Biochemist: Let's start with the surface to be covered. The target is an Immunity protein 30 domain-containing protein from Shewanella, and the sequence shown may be one domain of it. The binder is a 94-residue minibinder.
Target: MKLIEIVKGFPRQENVASFKQCIKGLTDEELLRLTIPLLDEIEGRARICLIKVLSTALKYESSFMVILDIGCRKKLVSEIGEWLKFLVPRIKLKEFVKLVNGYKEHDVEIVSIILYKLQFILDEEQLKKFE
Starting binder: MNKDEKFVIKRLITLLEYSYLDYKAAKSKEERKKVIDDFAVVYSKKANRHKDDEKIKDFFIKVFAIYLLLYDEKKLKEFEKELKKVKKKFKKAQ

This is the structural model for those sequences.
């Protein structure tokens, strides 16, 4: 069964269990290669469920940064909060600040959306780091 | 205003503006109420933290008044008009 067919059934528990079995033992590199295309092919609750599963299955900060960048660039105000909730705790805040500052030169709207949602997640001292 | 005060007011206006977008995108009365309640929690923390800063007090008062318009669906055009006004006031104060 192809991974896309499994994730299209997310968040059903049998589909989540099947997915976890399929990715057992994979490196972060292998997991990212298989799942990054899926993030564009599914949407809504299924995509958020995949993000949640990836947030526990991936091991390295660089992997979380790759997925987080993909989510931020989608510019979906209603959805981005869920990506931030699952992924920001997996990285050093300093590294996320660098990522967001990189957006300032190309798309101020992305930065505004991110900073809005971060107000529900971070305290004021943490938010000031994004100045 | 100093740099820190400008940061606080910019975040406050952004909170108001994007909460409005979430309010409009909400699919149920319960979701709209959640947006309203979430704003109030964050607003209250900011207002309490900065309660002694007389330089930005008027901005907090104005933003709260605009936020209250979300309780009446008939006042959303007034919300938009008042949001534009507070954004202009902030731009001039920079």
């Amino acid at each position: 069964m192809k991974l896309i067919e499994i994730v299209k059934g997310f968040p059903r528990q049998e589909n989540v269990a099947s997915f976890k079995q399929c990715i057992k033992g994979l490196t972060d590199e292998e997991l990212l290669r298989l799942t990054i295309p899926l993030l564009d092919e599914i949407e809504g609750r299924a995509r958020i469920c995949l993000i949640k599963v990836l947030s526990t299955a991936l091991k390295y900060e660089s992997s979380f940064m790759v997925i987080l960048d993909i989510g931020c660039r989608k510019k979906l105000v209603s959805e981005i909060g869920e990506w931030l909730k699952f992924l920001v705790p997996r990285i050093k805040l300093k590294e996320f600040v660098k990522l967001v500052n990189g957006y300032k030169e190309h798309d101020v709207e992305i930065v505004s959306i991110i900073l809005y949602k971060l107000q529900f997640i971070l305290d004021e001292e943490q938010l000031k780091k994004f100045e | 205003m100093n740099k820190d005060e400008k940061f606080v007011i910019k975040r406050l206006i952004t909170l108001l503006e994007y909460s409005y977008l979430d309010y409009k995108a909400a699919k149920s009365k319960e979701e709209r109420k959640k947006v309203i309640d979430d704003f109030a929690v964050v607003y209250s923390k900011k207002a309490n933290r900065h309660k002694d800063d007389e330089k930005i007090k008027d901005f907090f008062i104005k933003v709260f008044a605009i936020y209250l318009l979300l309780y009446d669906e008939k006042k959303l055009k007034e919300f938009e008009k008042e949001l534009k006004k507070v954004k202009k006031k902030f731009k001039k104060a920079q």
What does the binder sit on?

Structural biologist: Mostly a helical face of the target. Y116, F120, L115 and I113 offer greasy and aromatic surface, Q119 and S112 offer polar groups, and E124, K117, K128 and the loop residue E131 bring charge. V77 and S78, in another loop, border one end. The binder covers this with its helices 1 and 2. Both the structures and the binding effects discussed here are computed, and only experiments could confirm them.

Biochemist: Take L15 in helix 1 of the binder. What happens with L15T?

Structural biologist: This mutation is predicted to destabilize the complex strongly, so the starting design remains the baseline. L15 packs against the target's Y116, Q119 and F120. T15 still reaches Y116 and Q119 but loses F120. A likely reason is that threonine is smaller and more polar than leucine, a poor match for an aromatic neighbor.

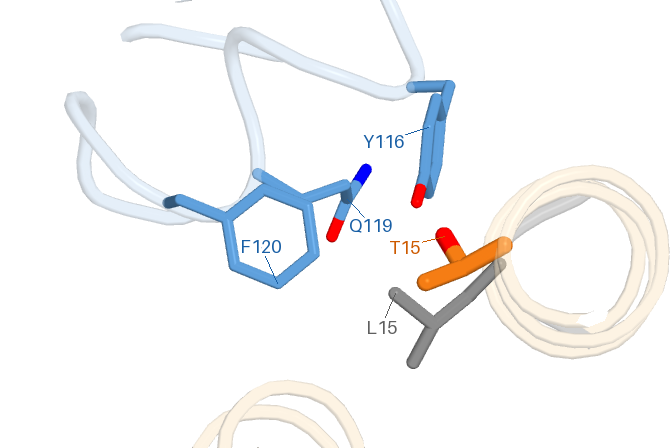
Close-up of L15T, with the old side chain gray, the new one orange and target residues Y116, Q119 and F120 blue. Dashes in these pictures mark polar contacts in a single prediction; the text goes by what most predictions agree on, which may be fewer bonds.

Biochemist: Further along helix 1, how does D22W fare?

Structural biologist: It is computed to be highly unfavorable, and the baseline stands. D22 hydrogen-bonds to the target's Y116 and forms a salt bridge with K117. The model finds no trustworthy placement for the W22 mutant, so its new contacts are unknown. Tryptophan has no negative charge to offer K117, which may be part of the problem.

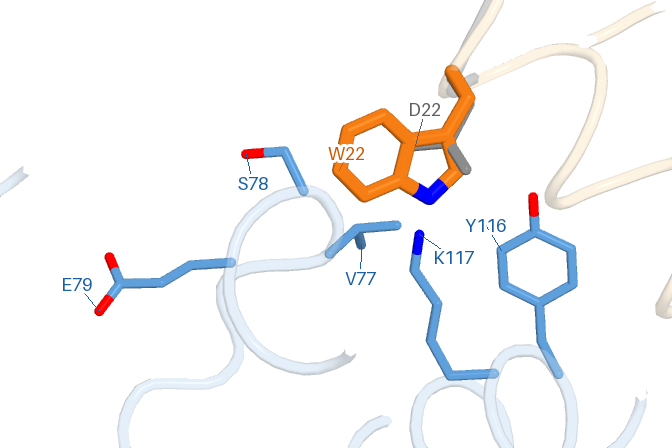
Close-up of D22W, laid onto the earlier design's pose, with target residues V77, S78, E79, Y116 and K117.

Biochemist: And S19A, also in helix 1?

Structural biologist: S19A is predicted to destabilize the complex, so it is not kept. Yet S19 only grazes the target's Y116, and A19 does the same. The contacts don't explain the loss.

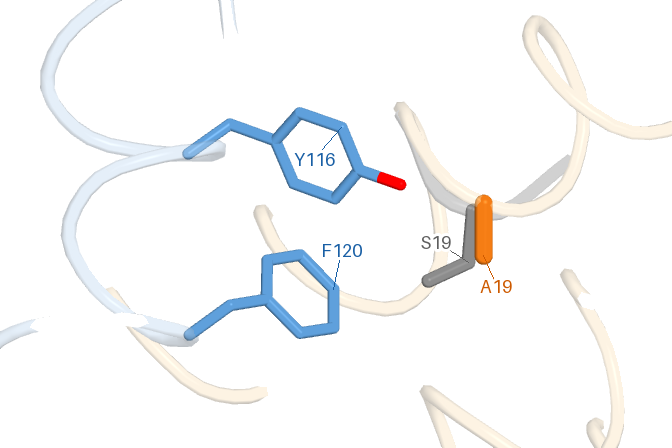
Close-up of S19A, with target residues Y116 and F120.

Biochemist: The next mutant pairs two helix 1 mutations, R11P and Y18F. What is the result?

Structural biologist: Together they are computed to be strongly unfavorable, and the baseline is unchanged. R11 packs on the target's L115, and its backbone hydrogen-bonds to Q119. Y18 lies against V77, S112, I113 and Y116. The mutant has no reliable modelled pose. Proline generally disrupts helices, so R11P is a plausible culprit, but the pair cannot be separated.

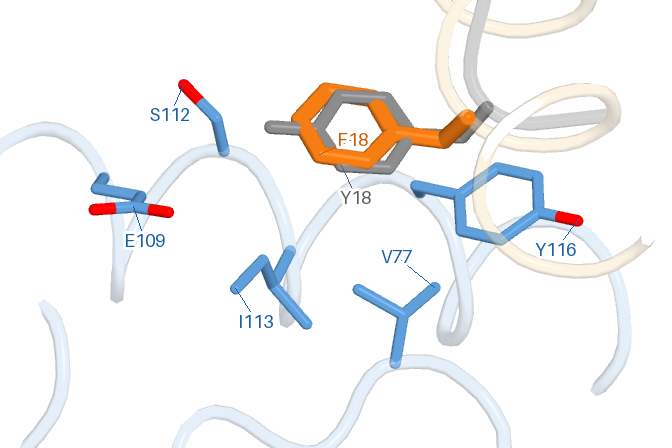
Close-up of Y18F, with target residues V77, E109, S112, I113 and Y116.

Biochemist: Now one mutation in each helix: F7Y in helix 1 and V42P in helix 2.

Structural biologist: The pair is predicted to destabilize the complex, and the baseline holds. Y7 keeps F7's packing on the target's L127, K128 and E131 and adds a hydrogen bond to the backbone of L127. P42 still touches F120 and now Q119. Elsewhere, D38 loses F120, R49 loses its salt bridge with E124, and H50 loses its hydrogen bond to E124. Proline in helix 2 could account for those losses, though the mutant doesn't prove it.

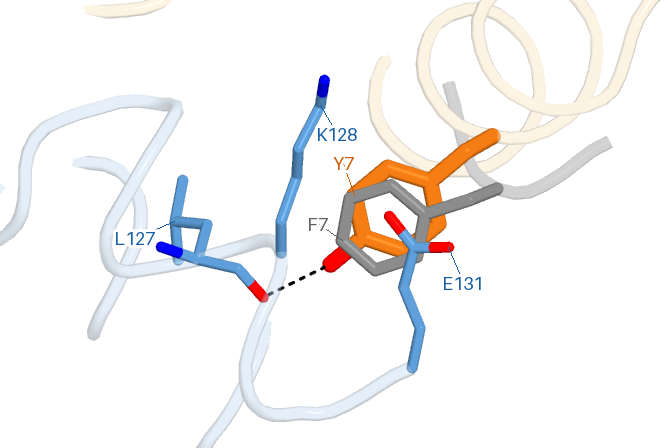
Close-up of F7Y, with target residues L127, K128 and E131.

Biochemist: What about L12T in helix 1 combined with H50R in helix 2?

Structural biologist: This mutant is predicted to stabilize the complex and becomes the new baseline. Position 12 has no steady target contact before or after. H50 hydrogen-bonds to the target's E124, whereas R50 forms a salt bridge with it, despite sitting near the like-charged K128. R11 also gains a salt bridge with E131. Pairing opposite charges may help, but the gain can't be assigned to either mutation.

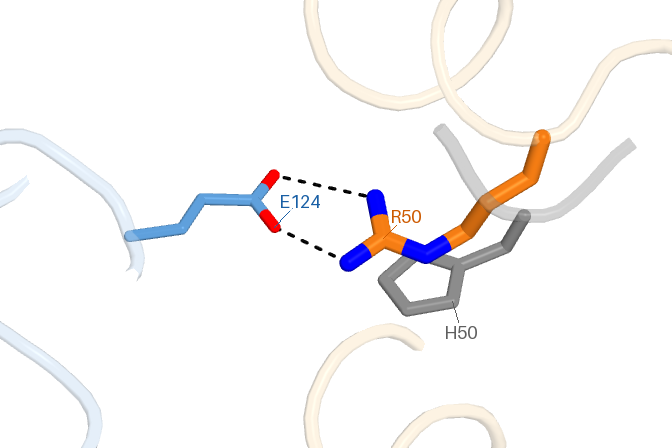
Close-up of H50R, with target residue E124.

Biochemist: On that baseline, what does D22E do?

Structural biologist: It is computed to be favorable, so E22 is carried forward. E22 retains the hydrogen bond to the target's Y116 and the salt bridge with K117, and it also packs on V77. R11 loses its salt bridge with E131. The longer side chain probably keeps the useful charge while covering more surface.

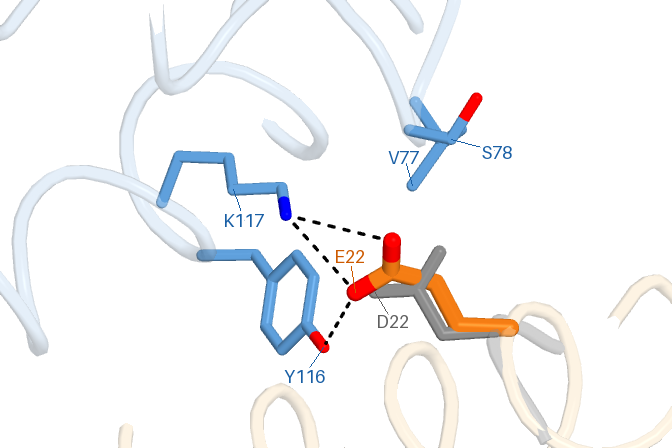
Close-up of D22E, with target residues V77, S78, Y116 and K117.

Biochemist: R50H puts histidine back at position 50, with T12 and E22 in place. Does that matter?

Structural biologist: It is predicted to be essentially neutral, and the baseline keeps R50. The salt bridge with the target's E124 becomes a hydrogen bond, and the nearby K128 is no longer a like-charge neighbor. Losing an attraction and a repulsion together may roughly cancel. It also hints that L12T contributed to the earlier gain, although D22E has changed the background since then.

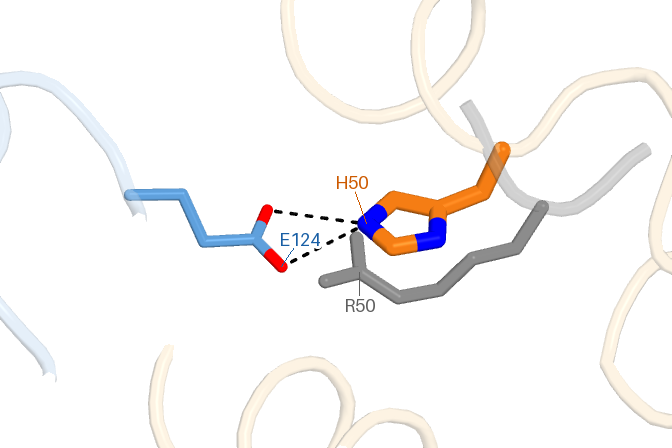
Close-up of R50H, with target residue E124.

Biochemist: How about an aromatic side chain at position 22, as E22F?

Structural biologist: E22F is computed to be unfavorable and is dropped. F22 packs on the target's V77, Y116 and K117, but the hydrogen bond to Y116 and the salt bridge with K117 disappear. K10 and R11 gain salt bridges with E131, while Y18 loses V77. The added packing apparently doesn't repay the lost polar pairing.

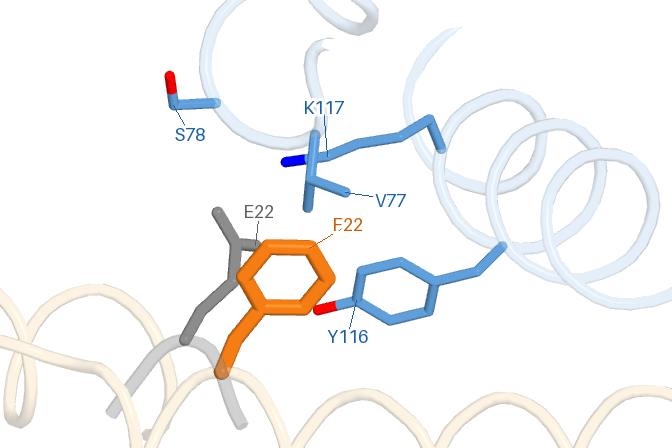
Close-up of E22F, with target residues V77, S78, Y116 and K117.

Biochemist: And E22F together with K46Q in helix 2?

Structural biologist: That combination is predicted to destabilize the complex strongly, so the baseline stays. F22 makes the same contacts as in the single mutant. K46 hydrogen-bonds to the target's Q119, while Q46 merely skims Q119 and E124. Since E22F alone is less damaging, K46Q seems to add harm, perhaps through that lost hydrogen bond.

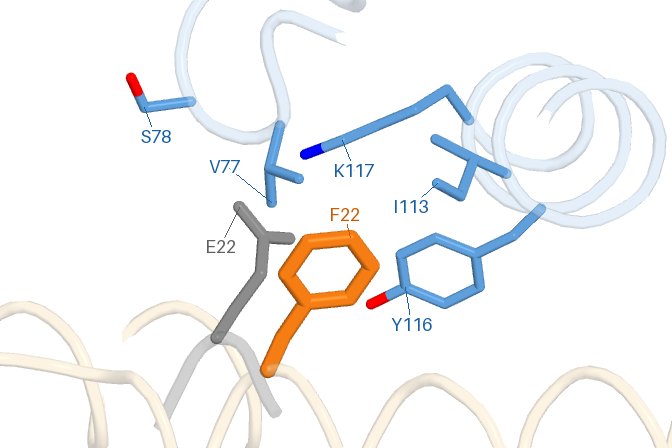
Close-up of E22F in the mutant that also carries K46Q, with target residues V77, S78, I113, Y116 and K117.

Biochemist: What if the charge at position 49 in helix 2 goes, as in R49F?

Structural biologist: The effect is predicted to be close to nil, and the baseline is retained. R49 has salt bridges with the target's E124 and E125 but sits near the like-charged K128. F49 packs on all three instead. D4 loses its salt bridge with K128, and F7 trades E124 for L115 and F130. The new packing may offset the missing charge pairs.

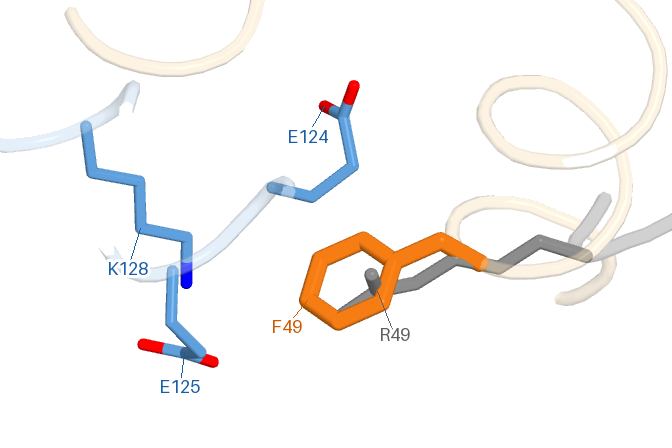
Close-up of R49F, with target residues E124, E125 and K128.

Biochemist: D38Y, also in helix 2?

Structural biologist: It is computed to be strongly unfavorable, leaving the baseline as it was. D38 packs against the target's F120. Tyrosine might look suited to an aromatic partner, but no dependable pose emerges for Y38. Its larger size may be hard to fit there.

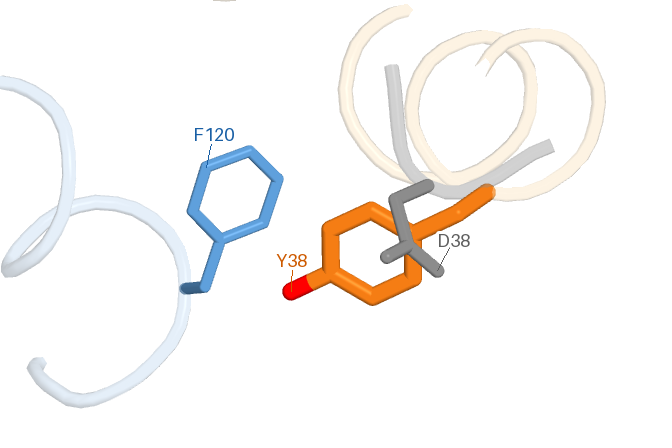
Close-up of D38Y, laid onto the earlier design's pose, with target residue F120.

Biochemist: Back to position 15, this time with a large aromatic: L15W.

Structural biologist: L15W is predicted to destabilize the complex strongly and is not adopted. W15 packs on the target's L115, Y116 and Q119 but no longer on F120. S19 and F39 gain packing on Y116, and E22 on S78. At the other end, D4 loses its salt bridge with K128 and F7 loses E124. Tryptophan's bulk probably forces a costly rearrangement.

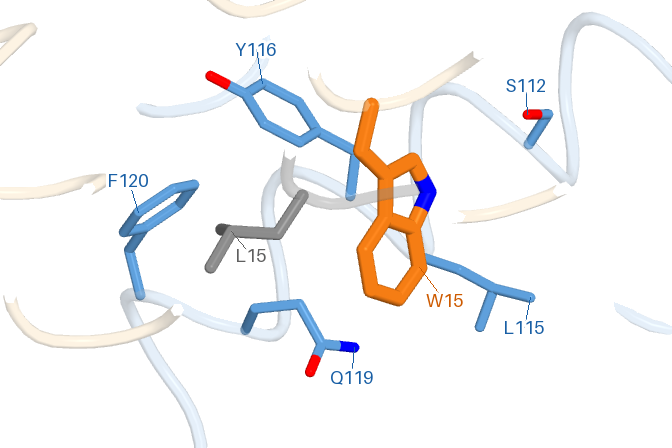
Close-up of L15W, with target residues S112, L115, Y116, Q119 and F120.

Biochemist: Then a pair across the helices, R11L with K46R.

Structural biologist: The pair is computed to be unfavorable, and the baseline remains. L11 keeps the backbone hydrogen bond to the target's Q119 but swaps packing on L115 for L127. R46 keeps K46's hydrogen bond to Q119 and adds a salt bridge with E124. F7 loses E124. Nothing here shows which mutation is responsible, and the contacts give no clear reason.

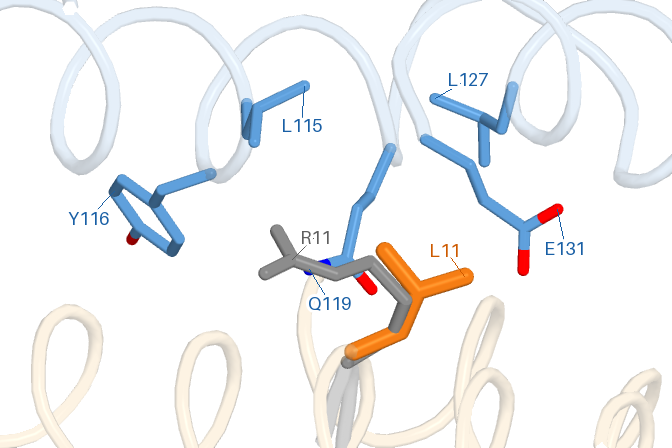
Close-up of R11L, with target residues L115, Y116, Q119, L127 and E131.

Biochemist: L15I is a much subtler change. Is it tolerated?

Structural biologist: No, it is predicted to be strongly destabilizing, and L15 stays in the baseline. Isoleucine is as greasy as leucine and about the same size, yet the model cannot place I15 with confidence. Leucine's particular shape may matter against Y116, Q119 and F120 of the target, but the contacts can't confirm that.

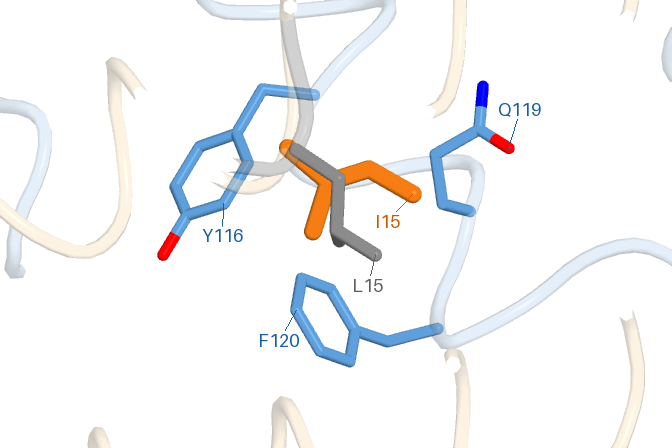
Close-up of L15I, with target residues Y116, Q119 and F120.

Biochemist: What does Y18E do in helix 1?

Structural biologist: It is computed to be highly unfavorable, so Y18 is kept. Y18 packs on the target's V77, S112, I113 and Y116. E18 has no credible modelled pose. A negative charge is likely a poor replacement for an aromatic ring beside V77 and I113.

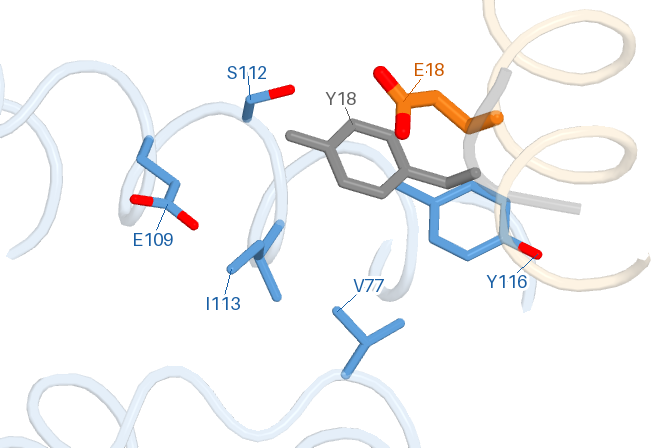
Close-up of Y18E, with target residues V77, E109, S112, I113 and Y116.

Biochemist: Next come T12L, which restores the original leucine, and E22N together.

Structural biologist: The two are predicted to destabilize the complex strongly, and the baseline is untouched. T12 has no steady target contact, while E22 holds the target's Y116 and K117 and packs on V77. The mutant's pose is too uncertain to read. Asparagine lacks the charge that pairs with K117, which may matter, but T12L could contribute too.

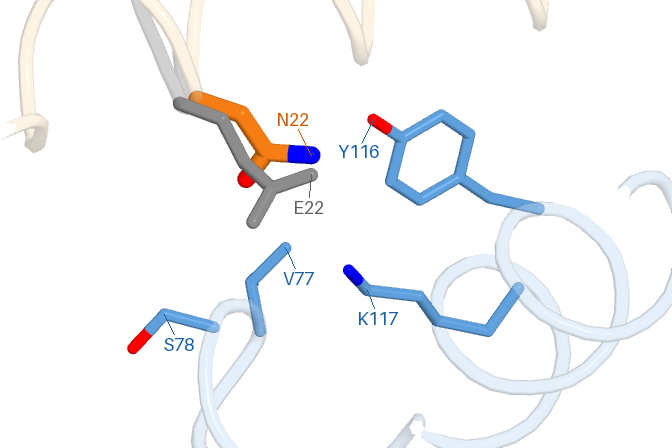
Close-up of E22N, laid onto the earlier design's pose, with target residues V77, S78, Y116 and K117.

Biochemist: And T14N, in the middle of helix 1?

Structural biologist: T14N is computed to be favorable and joins the baseline. T14 packs on the target's Y116. N14 keeps that packing and hydrogen-bonds to Q119 and to the backbone of S112 and Y116. Its amide side chain probably suits this polar patch better.

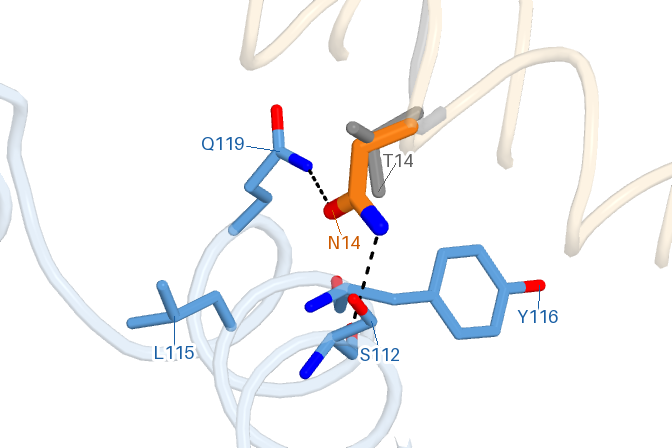
Close-up of T14N, with target residues S112, L115, Y116 and Q119.

Biochemist: With N14 in place, what about S19N plus R50M?

Structural biologist: This pair is predicted to destabilize the complex strongly and is rejected. S19 only brushes the target's Y116, while R50 has a salt bridge with E124 near the like-charged K128. No trustworthy pose is available. Methionine cannot form that salt bridge, but the larger N19 may be equally to blame.

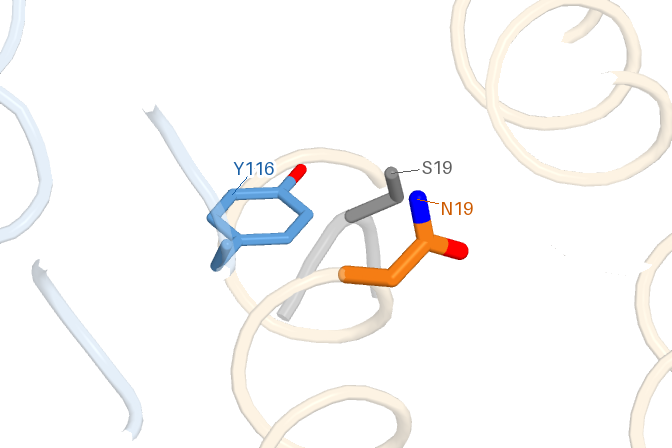
Close-up of S19N, with target residue Y116.

Biochemist: So which design is the overall best?

Structural biologist: The baseline carrying L12T, T14N, D22E and H50R. It is predicted to be far more stable in complex than the starting design, and its modelled interface is confident.
Final binder: MNKDEKFVIKRTINLLEYSYLEYKAAKSKEERKKVIDDFAVVYSKKANRRKDDEKIKDFFIKVFAIYLLLYDEKKLKEFEKELKKVKKKFKKAQ

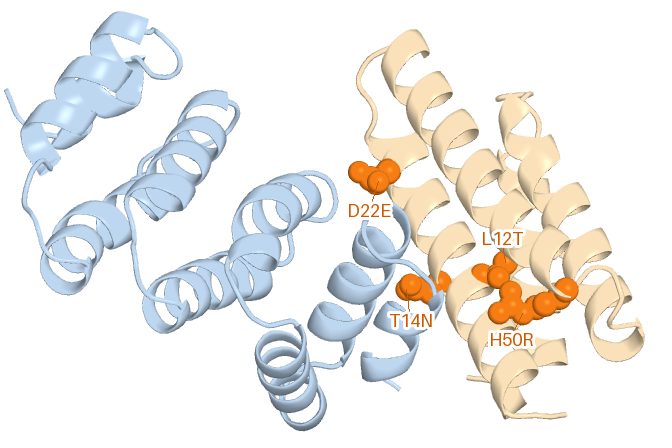
The whole final complex, with the target pale blue, the binder pale orange and the side chains that differ from the start as orange spheres.

Biochemist: What does this target want from a binder, then?

Structural biologist: The predictions favor a helix 1 that carries most of the interface. Position 15 wants leucine against Y116, Q119 and F120, since threonine, tryptophan and isoleucine all do badly. Position 18 wants an aromatic rather than an acid; whether tyrosine's hydroxyl matters is unresolved. Position 22 favors a carboxylate for Y116 and K117, with glutamate preferred to aspartate, and an aromatic there is best avoided. Position 14 favors asparagine near S112, Y116 and Q119.

In helix 2, D38 beside F120 should not become tyrosine, and K46 looks better than glutamine for reaching Q119. Positions 49 and 50, near E124 and K128, are more forgiving: phenylalanine at 49 and histidine at 50 are each predicted to be neutral. S19 is best left alone, though the reason is unclear. Proline at 11 or 42 looks risky, but it was only seen alongside other mutations, as were the changes at 7 and 12.